A minibinder against a bacterial O-methyltransferase

A lone arginine stands among the leucines, isoleucines and prolines of a surface patch on the ubiquinone biosynthesis O-methyltransferase of Pseudomonadota, the target of this 93-residue helical binder. All structures and outcomes here are computed, and none has been confirmed by experiment.

Target sequence: MANTASSTIDPREAAHFGGMAADWWDPKGSSAMLHKLNPVRLRYIRDAIDRHWPGHDRSFRPLAGRRALDVGCGAGLLSEPLARMGAALTALDAAEENIAVARSHAAGQGLAIDYRATPVEQLEESGFDLVTSMEVIEHVADPAAFVAALAEKLAPGGLLILSTPNRTPLSRLAMITIGESIGGIPKGTHDWHKFINPEELTKLLEDAGLEVIDSAGISFTPGRGFILSPNQAIDYLLTARHRQG

Starting binder: QDEDDIRELKELLKEADELLKEMVKALEKDDDNPEELQKLVKKFKKIAMKLLEAMLSFSDKGGGGKDPKKYDKMLDKLVEEFEEILKEKKKRR

Co-folded model of the target and the binder:
């Protein structure tokens, strides 16, 4: 038996990644927190799309005819809705395992998404109308280089939307409560001291030739869970574009 | 009312601190009763969630006229102590 490291032929690998996809996509699985965050992030993104590209008869496919890039896509929880909004979507994650999971789930949904196992710095394509990167920058080794790479991929009239936890006492408390409650956050992988506050992220964006045009917080309430809010103490989103003028 | 919110916050902080002291005592016992510490950790996380909710409510009401750094400092200390207890729990294996 001459089996090599083929990712597409081995039935045991296909079953393995299918099982991982079922867990990631289970709202009560190891990614339960992301499933709770996703509707909030999508509402913010949809509002930004509608303001930037208004179109009365595009309510179901507001990204039709537009190219989108999702950086740090994980198993595709954000990528699949963006594709359903009509985007020609490219989605990146540095981990090959994540991309294999994402491809497996998207195939089961009949969605055509260009999933790539690559860091954004190595992607050659550019001119994306929408670039999203959610809960990624706090994990990168060089945030300034990362933001510069995102800016390089962004079309002149495009939008960049980022989210990340804030560095505050409240976000620190949230890590030990909300994160532990859902059981899906591995293993002390987050380092609160590496969180980036909105002022620091704005500076990185400005240094890359972008300007912030909107912001919001993701906050928490006992009855509703995660909500969009002006309160950025726990987690926040920024919308940026190329500087005008 | 602001005074009621502050009173609730102080009570939660005091309760959290008392739980931390109980957890330290449970660690100092040289016996194999990990269930006691696990119960205390669960109780602490419940109080911590209430504390988070109270602090978020306090922040939403515009704590700019007050000195929020006092409570921020107390929170940082509580979380640091809790994290140290969890590190010591893991070392015990």
């Amino acid at each position: 038996m001459a089996n090599t490291a083929s990712s597409t032929i081995d039935p045991r690998e296909a079953a393995h990644f299918g099982g991982m996809a079922a867990d990631w996509w289970d709202p009560k699985g190891s990614s339960a927190m992301l499933h709770k965050l996703n509707p909030v992030r999508l509402r913010y993104i949809r509002d930004a799309i509608d303001r930037h590209w208004p179109g009365h008869d595009r309510s179901f496919r507001p990204l039709a005819g537009r190219r989108a890039l999702d950086v740090g896509c994980g198993a595709g929880l954000l990528s699949e809705p963006l594709a359903r909004m009509g985007a020609a979507l490219t989605a990146l994650d540095a981990a090959e395992e994540n991309i294999a999971v994402a491809r497996s789930h998207a195939a089961g949904q009949g969605l055509a998404i260009d999933y790539r196992a690559t860091p954004v710095e190595q992607l050659e394509e550019s001119g994306f109308d929408l670039v999203t990167s959610m809960e990624v920058i706090e994990h990168v080794a060089d945030p300034a280089a990362f933001v510069a790479a995102l800016a390089e991929k962004l079309a002149p009239g495009g939008l960049l939307i980022l989210s990340t936890p804030n560095r505050t006492p409240l976000s620190r408390l949230a890590m030990i409560t909300i994160g532990e409650s859902i059981g899906g956050i591995p293993k002390g992988t987050h380092d609160w001291h590496k969180f980036i506050n909105p002022e620091e992220l704005t500076k990185l964006l400005e240094d890359a030739g972008l300007e912030v045009i909107d912001s919001a917080g993701i906050s928490f309430t006992p009855g509703r869970g995660f909500i969009l809010s002006p309160n950025q103490a726990i987690d926040y989103l920024l919308t940026a574009r190329h500087r005008q003028g | 009312q602001d005074e009621d919110d502050i009173r609730e916050l102080k009570e939660l902080l005091k309760e959290a601190d008392e739980l931390l002291k109980e957890m330290v005592k449970a660690l100092e016992k040289d016996d194999d009763n990990p269930e006691e510490l696990q119960k205390l950790v669960k109780k602490f996380k419940k109080i911590a969630m209430k504390l988070l909710e109270a602090m978020l409510s306090f922040s939403d009401k515009g704590g700019g006229g007050k000195d929020p750094k006092k409570y921020d400092k107390m929170l940082d200390k509580l979380v640091e102590e809790f994290e140290e207890i969890l590190k010591e729990k893991k070392k015990r294996r």

That arginine, the target's Arg172, pairs with Glu80 and Glu83 on the binder's third helix. The second helix lies across nonpolar target residues, including Leu170, Leu173, Ile178 and Phe220. Each step alters the template, the best design so far. Changes always refer to the binder.

The first step is Met55→Ser + Glu83→Ala. The methionine rests on the target's Leu170, and the glutamate forms a salt bridge with Arg172. Predicted binding is weaker. Ser55 still reaches Leu170, but Ala83 has no lasting contact. Reduced nonpolar burial, the missing charge pair or both could be responsible.

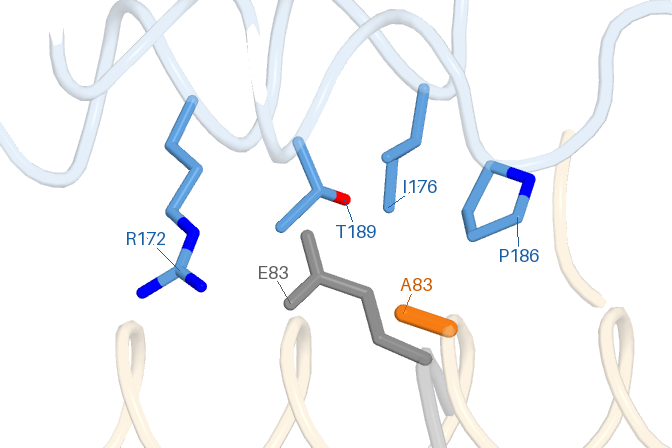
Glu83→Ala near the target's Arg172 and Thr189, with the old side chain gray, the new one orange and target residues blue. Dashes in these pictures mark polar contacts in a single prediction; only those that persist from model to model count as bonds in the text.

Leu52→Trp + Glu80→Asp replaces a second-helix leucine lying against the target's Leu173, Ala174 and Ile178, and shortens a partner of Arg172. The modelled interaction gets weaker. Asp80 keeps the salt bridge, while Trp52 extends to further target residues, including Phe220, Pro222 and Ile234. Broader contact need not mean better fit: the large ring may crowd the site, although the shorter acid could also contribute.

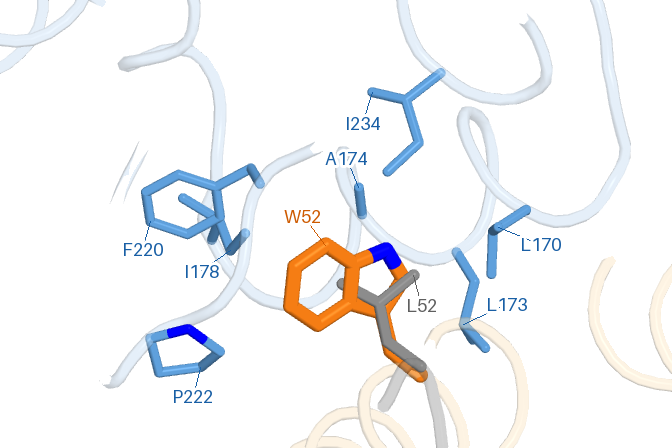
Leu52→Trp among the target's Leu173, Ala174, Ile178 and Phe220.

Glu53→Ile concerns a second-helix residue that leans on the target's Pro222. The change is predicted to be advantageous and enters the template. Ile53 touches the same proline, whose hydrocarbon ring probably suits a nonpolar neighbour better than a carboxylate.

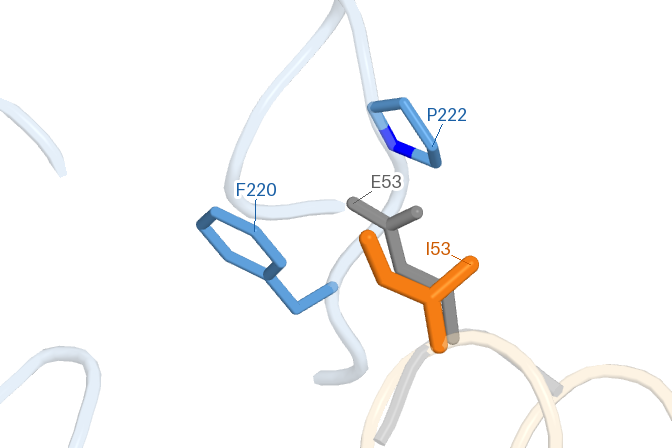
Glu53→Ile beside the target's Phe220 and Pro222.

In Phe44→Ile + Ala48→Ser, both original residues only graze the target helix, the phenylalanine at Ile176 and the alanine at Leu173 and Thr177. Predicted binding is much weaker. Ile44 loses touch, Ser48 settles against Thr177, and the binder's Gln38 gives up a hydrogen bond to the backbone of the target's Gly183. Removing the ring or adding a hydroxyl may disturb how the helix sits.

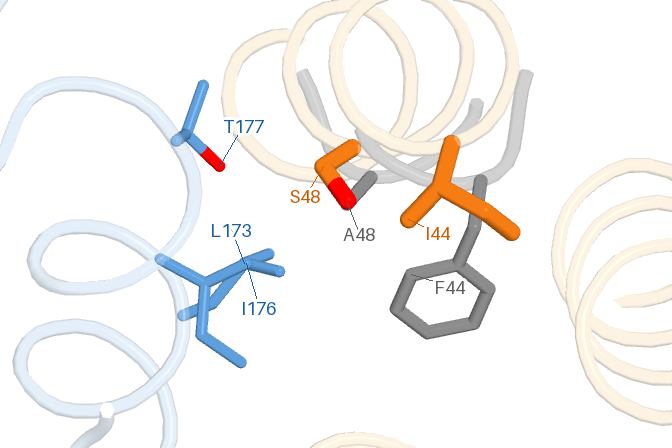
Phe44→Ile and Ala48→Ser facing the target's Leu173, Ile176 and Thr177.

Next comes Lys45→Glu + Ala48→Leu + Ser59→Ala. The lysine hydrogen-bonds to the target's Ser181 and lies against Pro186, Ala48 skims Leu173 and Thr177, and Ser59 brushes Asn231. The combination is predicted to be severely damaging. Glu45 sits close to the target's Glu180, Leu48 presses on Leu173 and Thr177, and Ala59 still brushes Asn231. The binder's Gln38, Val41 and Phe82 lose contacts with the target loop around Ile185. Charge repulsion is a plausible cause, as is bulk at position 48.

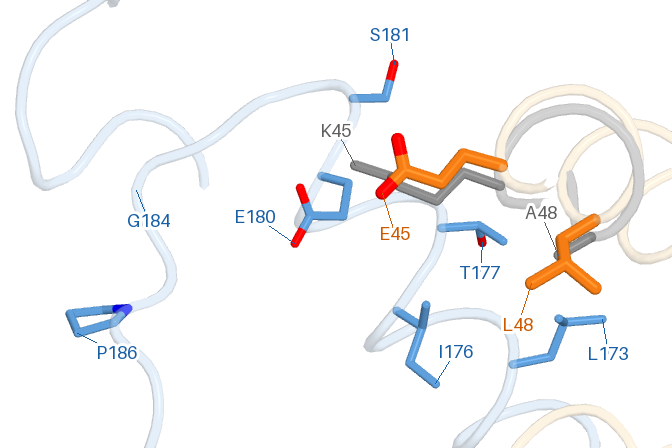
Lys45→Glu and Ala48→Leu with the target's Thr177, Glu180, Ser181 and Pro186.

Val41→Arg alters a second-helix residue nestled against the target's Ile185. The modelled interaction gets far weaker. Arg41 finds no stable partner, and the binder's Gln38 and Lys45 lose their hold on the same loop. A long, charged side chain appears unable to replace this compact hydrophobic contact, and seems to unsettle its neighbours.

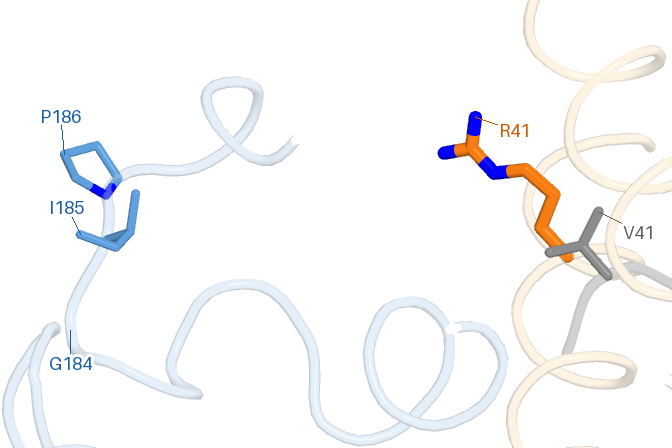
Val41→Arg at the target's Gly184, Ile185 and Pro186.

Ala48→Gln + Leu52→Tyr + Leu56→Ser runs along one face of the second helix. Ala48 lightly meets the target's Leu173 and Thr177, Leu52 covers Leu173, Ala174 and Ile178, and Leu56 covers Phe220 and Ile234. Predicted binding is much weaker, and the binder can no longer be placed reliably, so its new contacts are unknown. Three polar groups on this greasy face may be too costly to bury.

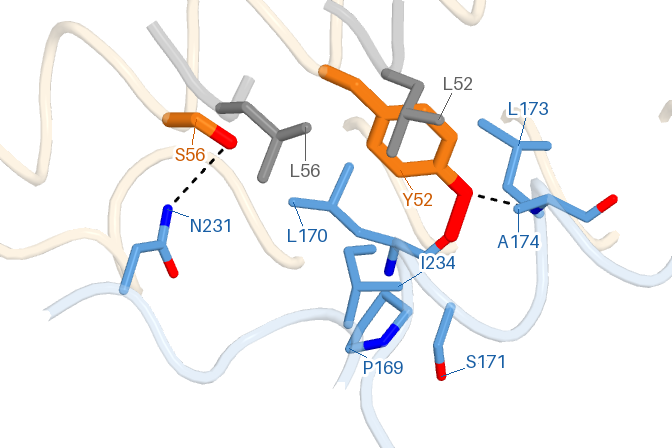
Leu52→Tyr and Leu56→Ser, shown with the target's Leu170, Leu173 and Ile234.

The following step is Asp5→Leu + Ala48→Gly + Ser59→Gln. Asp5, in the first helix, has no regular target contact, while Ala48 just reaches Leu173 and Thr177, and Ser59 just reaches Asn231. Predicted binding is stronger, and all three changes are kept. Leu5 stays out of contact and Gly48 touches only lightly, but Gln59 hydrogen-bonds to Asn231 and the binder's Phe44 closes on Ile176. The longer reach of the amide and the room left by glycine may both help, though neither is tested alone.

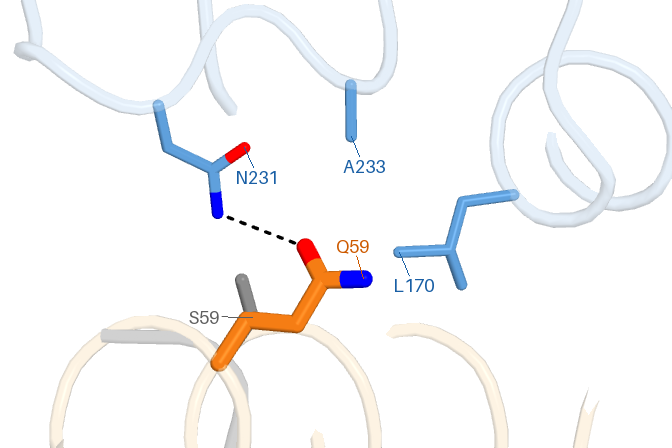
Ser59→Gln beside the target's Leu170, Asn231 and Ala233.

Gly48→Leu + Leu56→Glu + Phe82→Tyr revisits the glycine near the target's Leu173 and Thr177, the leucine on Phe220 and Ile234, and a third-helix ring on Ile176 and Pro186. The modelled interaction gets much weaker. Leu48 makes fuller contact and Glu56 hydrogen-bonds to the Phe220 backbone, but Tyr82 leaves Pro186, and the binder's Val41, Phe44 and Lys45 lose contacts. Leu48 may wedge the helices apart, and one hydrogen bond may not repay placing a charge among nonpolar groups.

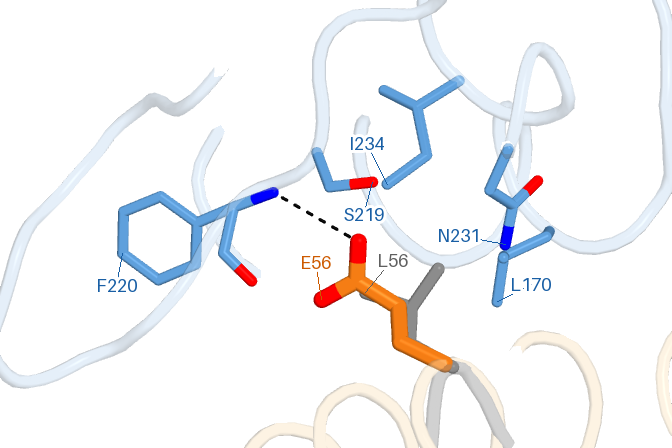
Leu56→Glu near the target's Ser219, Phe220 and Ile234.

Leu75→Ile + Asp76→Thr changes third-helix neighbours that both rest on the target's Pro169, the leucine also meeting Leu170 and Leu173. The pair is predicted to be advantageous and joins the template. Ile75 keeps Pro169 and Leu173, while Thr76 only skims Pro169 and Arg172. The contacts offer no clear explanation, although removing a charge beside a proline echoes the result at position 53.

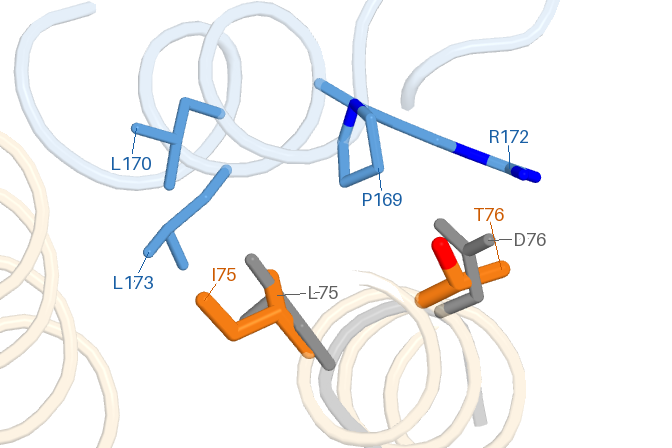
Leu75→Ile and Asp76→Thr around the target's Pro169, Arg172 and Leu173.

In Leu56→Phe + Gln59→Leu + Asp60→Glu, the original leucine touches the target's Leu170, Phe220 and Ile234, and the other two residues hydrogen-bond to Asn231. Predicted binding is far weaker. Phe56 exchanges Leu170 for Ser219, Leu59 makes only glancing contacts, and Glu60 makes no persistent ones. Losing both bonds to Asn231 is a likely cause, though the larger ring may share the blame.

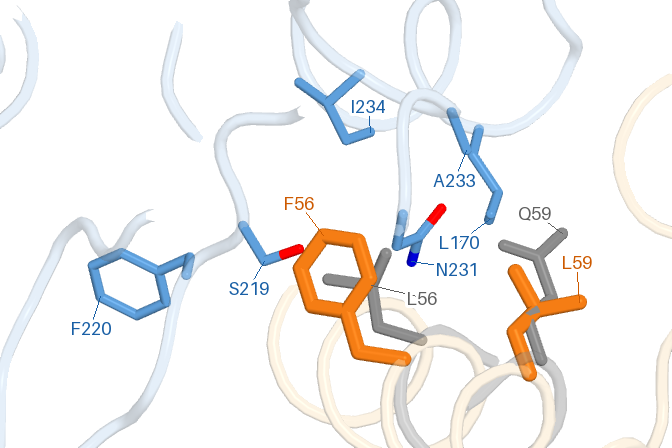
Leu56→Phe and Gln59→Leu near the target's Phe220, Asn231 and Ile234.

Leu56→Asn alone then replaces the leucine that bridges the target's Leu170, Phe220 and Ile234. The change is predicted to be damaging. Asn56 loses Ile234 and only grazes its other neighbours. Since the two side chains are similar in shape, hydrophobic character seems to be what matters here.

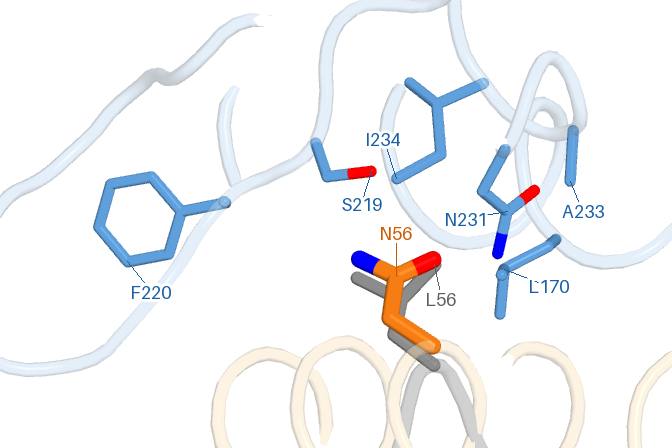
Leu56→Asn among the target's Leu170, Phe220 and Ile234.

Val79→Thr puts a hydroxyl on a third-helix residue that contacts the target's Arg172, Leu173 and Ile176. It is predicted to be tolerated, without advantage, so the template stands. Thr79 keeps all three contacts, probably because it shares valine's branched shape. The binder's Glu80 and Glu83 lose their salt bridges and Leu86 leaves the target's Ile185, suggesting that these interactions are individually modest or readily compensated.

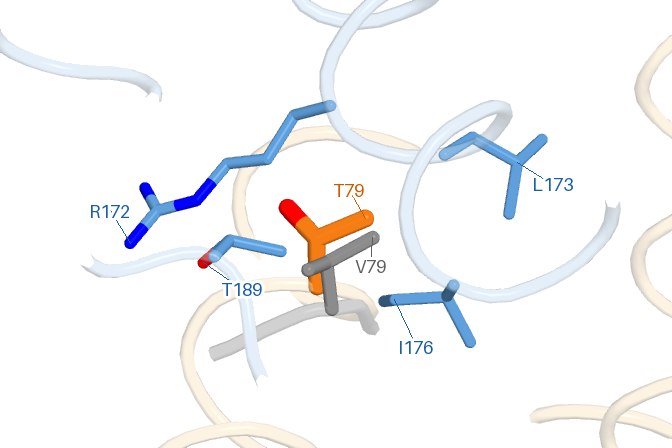
Val79→Thr against the target's Arg172, Leu173 and Ile176.

Met49→Leu + Val79→Thr combines that valine change with one at a second-helix methionine lying on the target's Thr177 and Ile178. Predicted binding is about the same, and neither is kept. Leu49 shifts to Phe220, perhaps trading one hydrophobic contact for another. Thr79 holds its place, and the salt bridges again disappear.

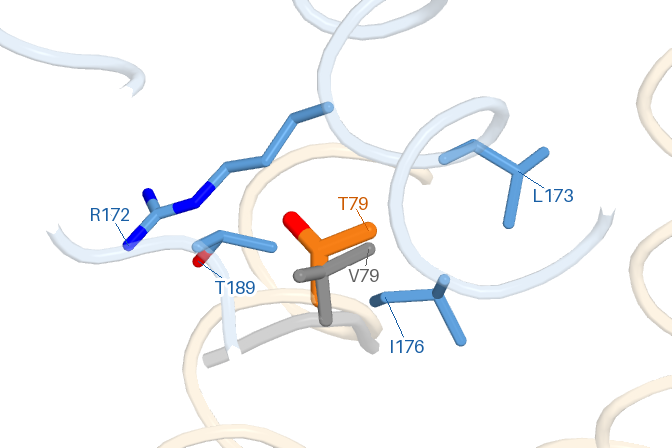
Val79→Thr with the target's Arg172, Ile176 and Thr189.

Lys89→Tyr falls late in the third helix, where the lysine has no consistent target contact. The modelled interaction is essentially unchanged, as is the template. The tyrosine finds no partner either, presumably because it lies outside the interface.

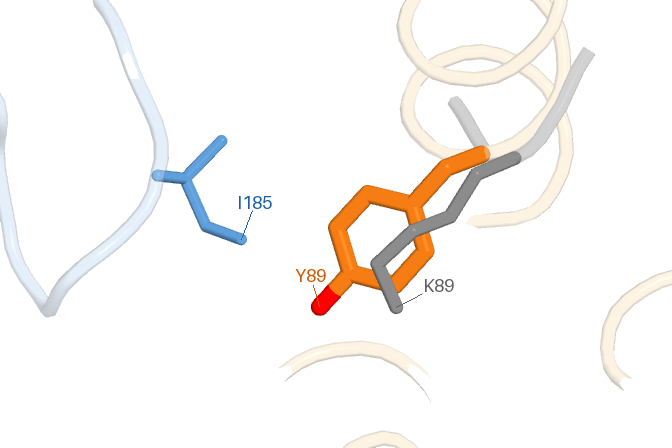
Lys89→Tyr, shown with the target's Ile185.

Leu12→Ser + Val79→Thr pairs a first-helix leucine that does not engage the target with the valine on Arg172, Leu173 and Ile176. The pair is predicted to be tolerated, brings no gain and is not adopted. Ser12 makes no contact and Thr79 behaves as before, so position 12 seems to matter little for recognition.

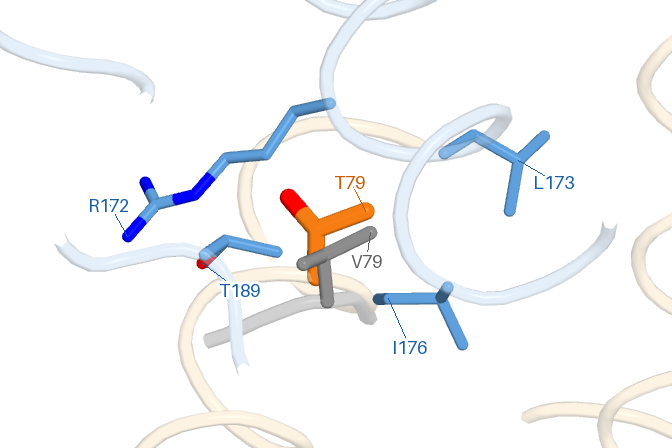
Val79→Thr beside the target's Arg172, Leu173 and Thr189.

The best design carries Asp5→Leu + Ala48→Gly + Glu53→Ile + Ser59→Gln + Leu75→Ile + Asp76→Thr. Its interface is modelled with confidence, and its predicted binding is much stronger than at the start.

Final binder: QDEDLIRELKELLKEADELLKEMVKALEKDDDNPEELQKLVKKFKKIGMKLLIAMLSFQDKGGGGKDPKKYDKMITKLVEEFEEILKEKKKRR

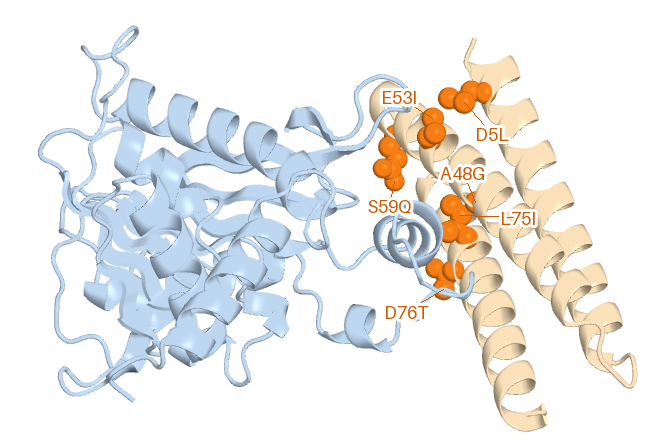
The final complex, with the target pale blue, the binder pale orange and side chains that differ from the start as orange spheres.

The predictions favor a binder with medium-sized aliphatic side chains along its second helix: Leu52 over the target's Leu173 and Ile178, Ile53 on Pro222, Leu56 on Phe220 and Ile234, and Val41 near Ile185. The best design also keeps position 48 minimal, retains Phe44 and Phe82 against Ile176, and offers Gln59 and Asp60 as hydrogen-bond partners to Asn231. On its third helix, Ile75 covers the target's Pro169 and Leu173, and position 79 accepts valine or threonine. Glu80 and Glu83 complement Arg172, although their salt bridges appear dispensable.

The clearest things to avoid are arginine at binder position 41 and a polar side chain such as asparagine at 56. On the evidence of combined changes only, the predictions also disfavor bulk at 48, large rings at 52, an acid at 45 facing the target's Glu180, and the loss of both hydrogen bonds to Asn231.